# Side-chain requirements of a minibinder against an ArsR-type protein

A helical surface that mixes hydrophobic side chains with glutamates and lysines poses a chemical problem: a partner must cover the nonpolar groups without stranding charges away from water. The site studied here, on the HTH arsR-type domain-containing protein from Candidatus Marsarchaeota group 1, was such a surface.

Target sequence: MFGETQREILGVLSQEQERRILLYLVERSSCTQKELVKYTGVSASTINSHMKRLIDARLVNAKREAQFVRYELAVEKERVLKLLIIQEFGKGLQKLYPK

Starting minibinder, 71 residues: MSEEERRERKIRLIERLMHEALDELSPYMSPEVLSRLKEIVTEQVAKAIGESKSVVEVIRKVLEELKKLLQ

Structure prediction before any mutation:
């Protein structure tokens, strides 16, 4: 049974780009916007939107460094991985609740 | 530490995370389905470890296989 906070997090994780960004951070520990643009192939403003959603969900922290912003996970890597696994299984289980 | 030890630790971590996630979803499936999915996770993690370079890559591959079974 999911609590309200976990349901909100899983809702954010329904978006593929958020999942890709989180997995990137699991591998790299931190990154800049430029690195995310290069990795994802989408614009800087699109990255800003994705990161705002992840920050609002308390999955990512932004740290200001002199001339750029650095992002890092706000929760443990294992927690992120488990949430992503739950999201994928939960999508498959939707067949058990047709409407 | 040896490459084999690193690989073994990855297997145990990934299996634990997958099993814990399945346990959180247990109210939504029968005990028989849950048990079967855990068996498949064990098999797929071992297979994907041999083909993959990172924890994230292994998790992605195992999830893709499990998605097929849930459809």
């Amino acid at each position: 049974m999911f609590g309200e906070t976990q349901r909100e997090i899983l809702g954010v994780l329904s978006q593929e780009q958020e999942r890709r960004i989180l997995l990137y951070l699991v591998e790299r520990s931190s990154c800049t916007q430029k690195e995310l643009v290069k990795y994802t192939g989408v614009s800087a403003s699109t990255i800003n939107s994705h990161m705002k959603r992840l920050i609002d969900a308390r999955l990512v922290n932004a740290k200001r460094e002199a001339q750029f912003v650095r992002y890092e996970l706000a929760v443990e890597k294992e927690r992120v991985l488990k949430l992503l696994i739950i999201q994928e299984f939960g999508k498959g289980l939707q067949k058990l609740y047709p409407k | 530490m040896s490459e084999e030890e690193r690989r073994e630790r990855k297997i145990r971590l990934i299996e634990r995370l997958m099993h814990e996630a399945l346990d959180e979803l247990s109210p939504y499936m029968s005990p028989e389905v849950l048990s079967r999915l855990k068996e498949i996770v064990t098999e797929q993690v071992a297979k994907a470890i041999g083909e993959s370079k990172s924890v994230v890559e292994v998790i992605r591959k195992v999830l893709e296989e499990l998605k097929k079974l849930l459809q």

All structures and effects described here came from computation, and none from experiment. Each variant was made from, and compared with, the best design up to that point, called the working design.

## Helix 1 and its neighbours

With valine in place of Leu17, the binder was predicted to bind more tightly. This helix 1 position kept its contacts with target Glu78 and Leu81 and added Lys82. Further along, binder Leu25 gained target Gly90, and binder Tyr28 gained target Leu93 and Gln94, suggesting that the shorter side chain let the helix settle more closely. This variant became the working design.

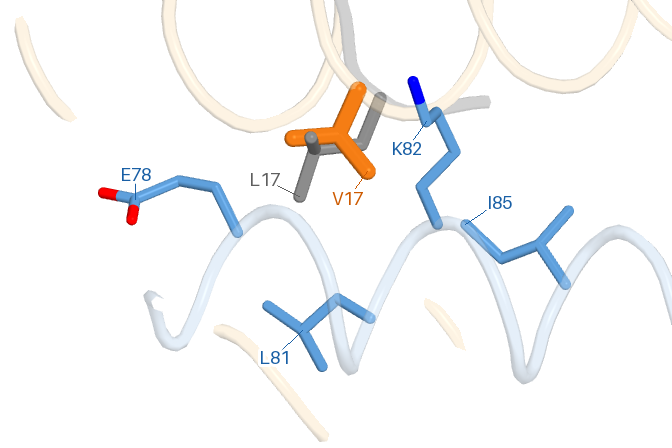
Valine (orange) in place of Leu17 (gray), with target Glu78, Leu81, Lys82 and Ile85 in blue. Only one of the repeated predictions is pictured each time, with dashes for its possible hydrogen bonds; the discussion ignores those that don't recur across predictions.

For phenylalanine in place of Glu20 and arginine in place of Ile59, the prediction was greatly weakened binding. Glu20 had formed a salt bridge with target Lys82, while Ile59, on helix 3, had rested against target Leu81 and Ile85. The variant could not be placed reliably, and either the lost ion pair or a charge on that nonpolar patch might explain why.

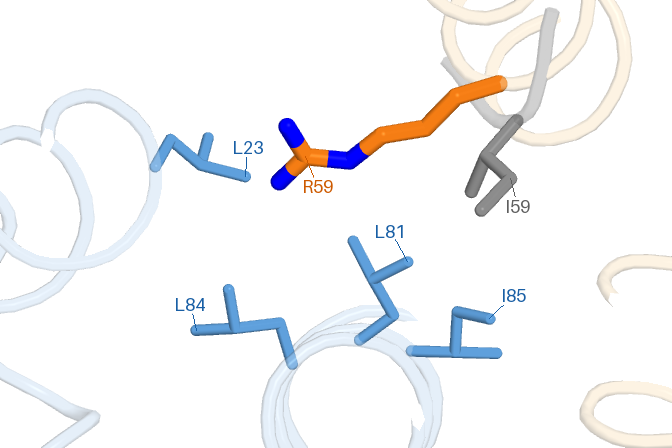
Arginine in place of Ile59, overlaid on the earlier pose beside target Leu23, Leu81, Leu84 and Ile85.

When it came to phenylalanine in place of both Leu22 and Glu24, predicted binding became far worse. Leu22 had touched target Phe89, and Glu24 had supplied a hydrogen bond to target Gln6, a salt bridge to Lys82 and packing against Ile86. A phenyl ring can make neither polar interaction, although crowding at position 22 may also have contributed. No dependable complex emerged.

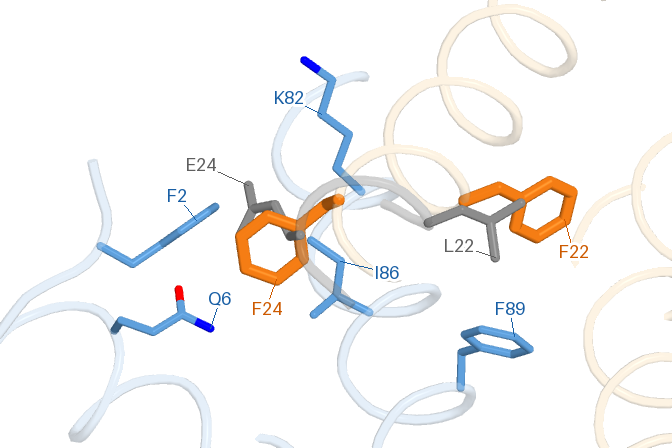
Phenylalanine in place of Leu22 and Glu24, near target Phe2, Gln6, Lys82, Ile86 and Phe89.

With aspartate in place of Val17 and phenylalanine in place of Leu25, the binder was expected to bind far less tightly. Its position became uncertain. In the old arrangement, the aspartate would have faced the like charge of target Glu78, and the ring would have had to fit where leucine lay among target Ile86, Phe89, Gly90 and Leu93.

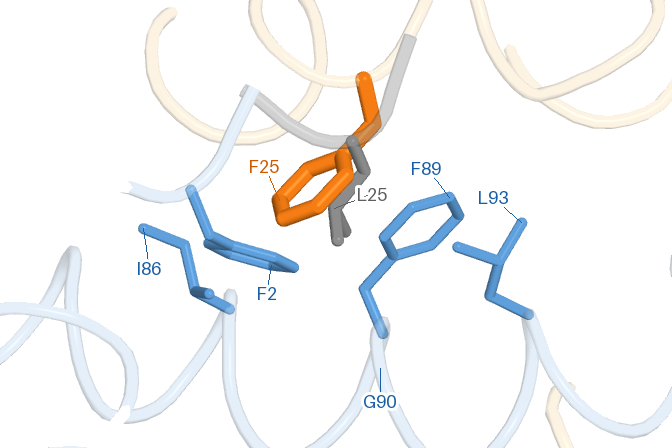
Phenylalanine in place of Leu25, with target Phe2, Ile86, Phe89, Gly90 and Leu93.

For glutamate in place of Leu13 and isoleucine in place of Met29, the computed verdict was much weaker binding. Leu13 had lain against target Glu78, whereas Met29, in a loop, had only grazed target Leu93. Repulsion between the glutamates was plausible, but there was no trustworthy structure to support it.

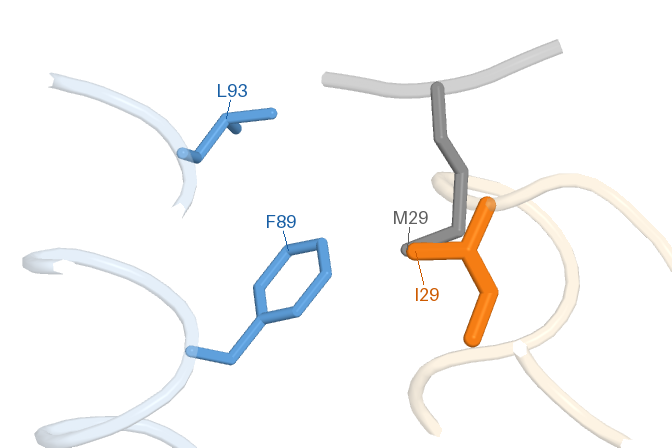
Isoleucine in place of Met29, near target Phe89 and Leu93.

As for arginine in place of Ala21, modelled binding fell steeply. The alanine methyl group had sat against target Ile85, and this change alone left the binder without a well-defined placement. The middle of helix 1 probably lay too close to the target to admit a long, charged side chain.

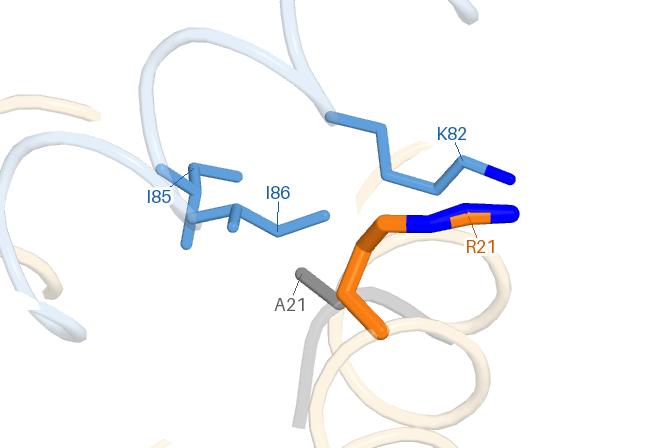
Arginine in place of Ala21, overlaid on the earlier pose with target Lys82, Ile85 and Ile86.

With glutamate in place of Leu13 and asparagine in place of Tyr28, the binder was predicted to hold far less tightly. No clear binding mode remained. The small amide was unlikely to cover target Leu93 and Gln94 as the ring had. Glutamate near target Glu78 was again suspect, though neither variant containing it isolated its effect.

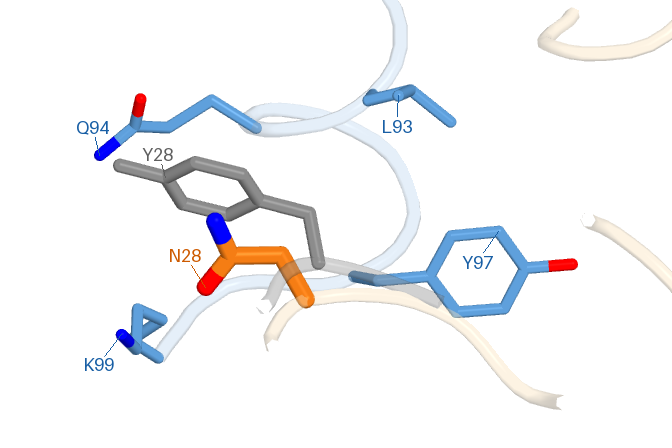
Asparagine in place of Tyr28, overlaid on the earlier pose with target Leu93, Gln94, Tyr97 and Lys99.

## Helices 2 and 3 alongside helix 1

For isoleucine in place of Leu37, the prediction was weakened binding. Both isomers reached target Phe89 from helix 2, but binder Tyr28 lost target Leu93 and Gln94, and binder Lys67 lost target Phe89. Binder Met29 gained target Leu93, evidently too little to compensate. Moving the branch point seemed to have disturbed the surrounding packing, and Leu37 was retained.

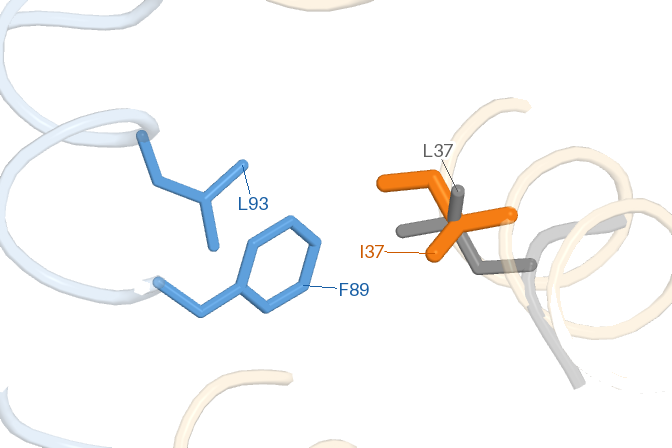
Isoleucine in place of Leu37, beside target Phe89 and Leu93.

When it came to asparagine in place of Glu24 and tyrosine in place of Leu63, computed binding became far worse. The shorter, neutral asparagine could not preserve the salt bridge to target Lys82, and tyrosine added bulk where leucine had met target Ile85 and Phe89. Either could have accounted for the lack of a convincing complex.

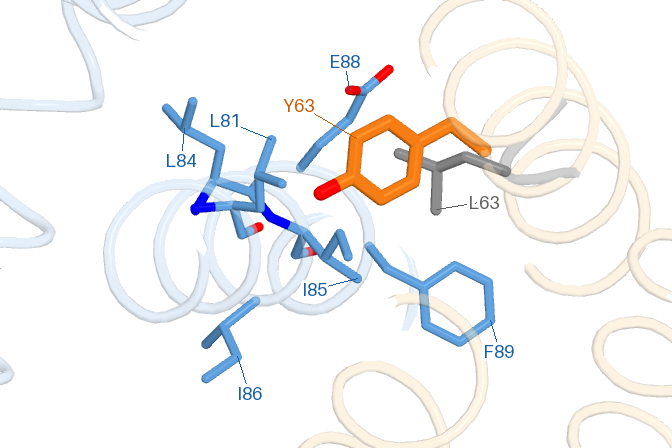
Tyrosine in place of Leu63, overlaid on the earlier pose near target Leu84, Ile85, Glu88 and Phe89.

With methionine in place of Tyr28 and valine in place of Ile59, the binder was expected to bind much less tightly. Methionine replaced the ring that had covered target Leu93 and Gln94, and valine had less reach toward target Leu81 and Ile85. The modelled orientation was unreliable, so contacts could not show which change mattered.

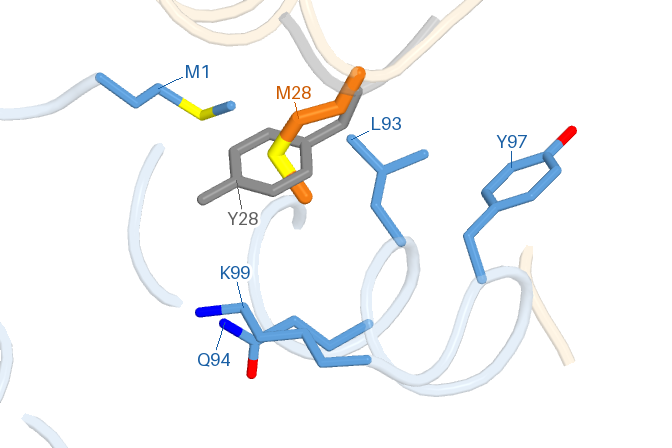
Methionine in place of Tyr28, with target Met1, Leu93, Gln94, Tyr97 and Lys99.

For leucine in place of Val56 and lysine in place of Leu70, the computed verdict was greatly weakened binding. Position 56 still met target Leu23 and Glu27, but lysine found no lasting partner where Leu70 had covered target Phe89, Gly92, Leu93 and Leu96. The binder shifted, and helix 1 lost its hydrogen bond to target Gln6 and its contacts with Gly90 and Gln94. Loss of a hydrophobic anchor at position 70 was a likely but unproven cause.

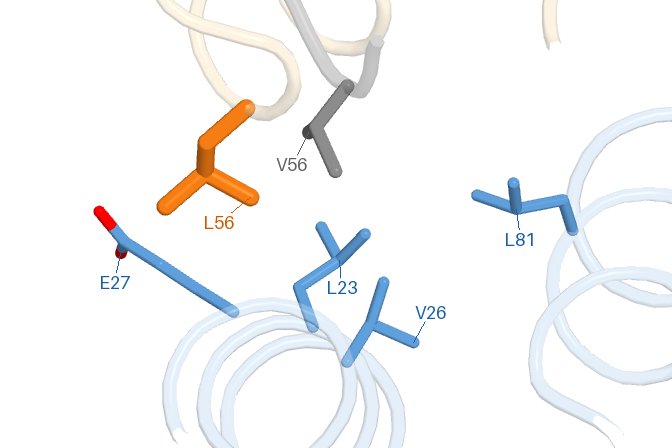
Leucine in place of Val56, among target Leu23, Val26, Glu27 and Leu81.

## The surface around target Glu78

As for proline in place of Leu13 and glutamate in place of Val17, predicted binding dropped sharply. Both former residues had contacted target Glu78. Proline may have distorted helix 1, and glutamate may have repelled the target carboxylate; the variant had no credible docked position.

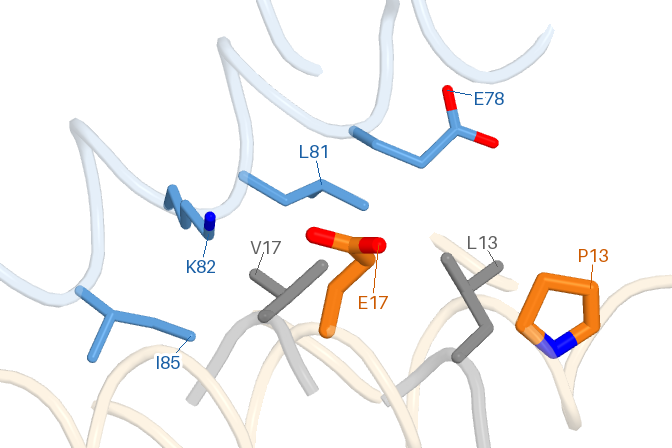
Proline in place of Leu13 and glutamate in place of Val17, near target Glu78, Leu81, Lys82 and Ile85.

With aspartate alone in place of Val17, the binder was predicted to bind far less tightly. Its placement was again unresolved, so this change was damaging even without phenylalanine at position 25. Despite the nearby target Lys82, a carboxylate apparently could not replace nonpolar packing against Glu78 and Leu81. The working design still differed from the start only by Val17.

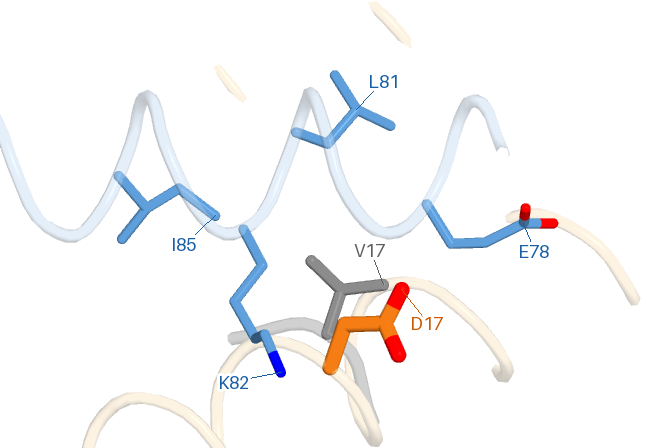
Aspartate in place of Val17, overlaid on the earlier pose with target Glu78, Leu81, Lys82 and Ile85.

## Target Ile85, Phe89 and the surrounding rim

For phenylalanine in place of Met18 and methionine in place of Tyr28, the prediction was improved binding. Phe18 pressed against target Ile85, which Met18 had scarcely reached. Met28 kept target Leu93 and Gln94 and added Met1, although binder Lys67 lost target Phe89. Since Met28 had fared badly alongside Val59, either that valine had been harmful or Phe18 compensated here. Both changes entered the working design.

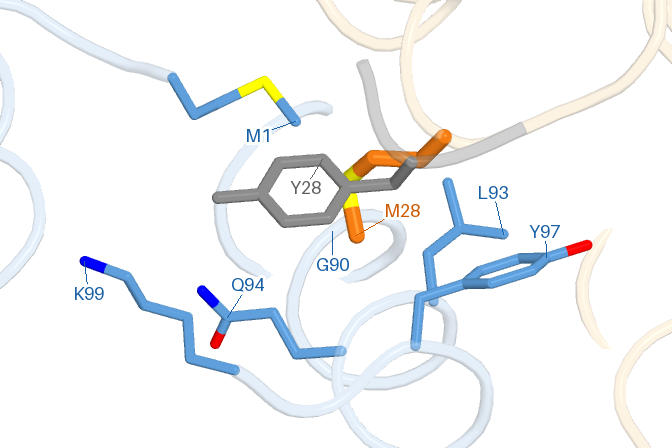
Methionine in place of Tyr28, with target Met1, Gly90, Leu93, Gln94 and Tyr97.

When it came to glutamine in place of Leu22 and alanine in place of Val56, modelled binding became far worse. Glutamine gave up target Phe89, and alanine kept target Glu27 but lost Leu23. Binder Leu25 also lost target Gly90 and Leu93, and binder Met28 lost target Gln94. New contacts from binder Met29 to target Phe89 and binder Leu63 to target Leu84 apparently could not offset the thinner hydrophobic packing, and the variant was set aside.

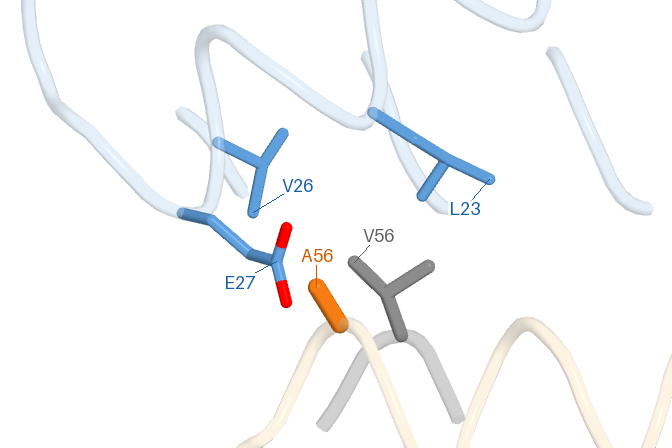
Alanine in place of Val56, beside target Leu23, Val26 and Glu27.

With methionine in place of both Leu13 and Lys67, the binder was predicted to bind more tightly. Met13 maintained contact with target Glu78. Met67 surrendered the salt bridge to target Glu88 but lay against both Glu88 and Phe89. Nonpolar contact may have been worth more than that ion pair, although neither change was tested alone. Both were kept.

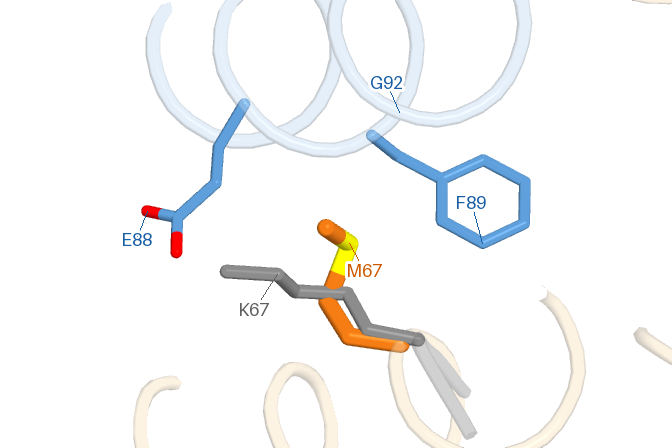
Methionine in place of Lys67, with target Glu88, Phe89 and Gly92.

## The interface as a whole

The best design carried Met13, Val17, Phe18, Met28 and Met67. It had a confidently modelled interface and was predicted to bind far better than the starting design.

Final sequence: MSEEERRERKIRMIERVFHEALDELSPMMSPEVLSRLKEIVTEQVAKAIGESKSVVEVIRKVLEELMKLLQ

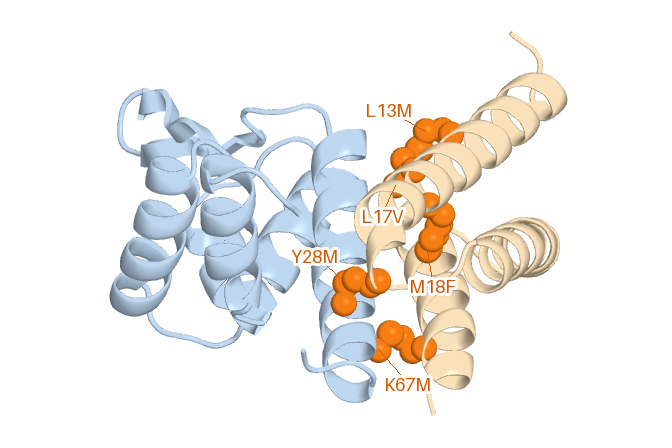
The final complex, with the target pale blue, the binder pale orange and side chains that differ from the start as orange spheres.

The predictions favored a largely nonpolar face over the target helix bearing Leu81, Ile85, Phe89 and Leu93. On binder helix 1, this meant uncharged packing from Met13 and a compact Val17, a ring at position 18, a small alanine at 21, leucines at 22 and 25, and methionine at 28. Leu37 on helix 2 and Val56, Ile59, Leu63, Leu66, Met67 and Leu70 on helix 3 completed the face. Polar links ran from binder Glu24 to target Gln6 and Lys82, and from binder Ser54 to target Glu27.

Single changes argued against aspartate at binder position 17, arginine at 21 and isoleucine at 37. Less directly, because the changes came in pairs, the predictions disfavored glutamate or proline at 13, polar or charged groups at 22, 59 and 70, aromatic rings at 20, 22, 25 and 63, and the replacement of Glu24.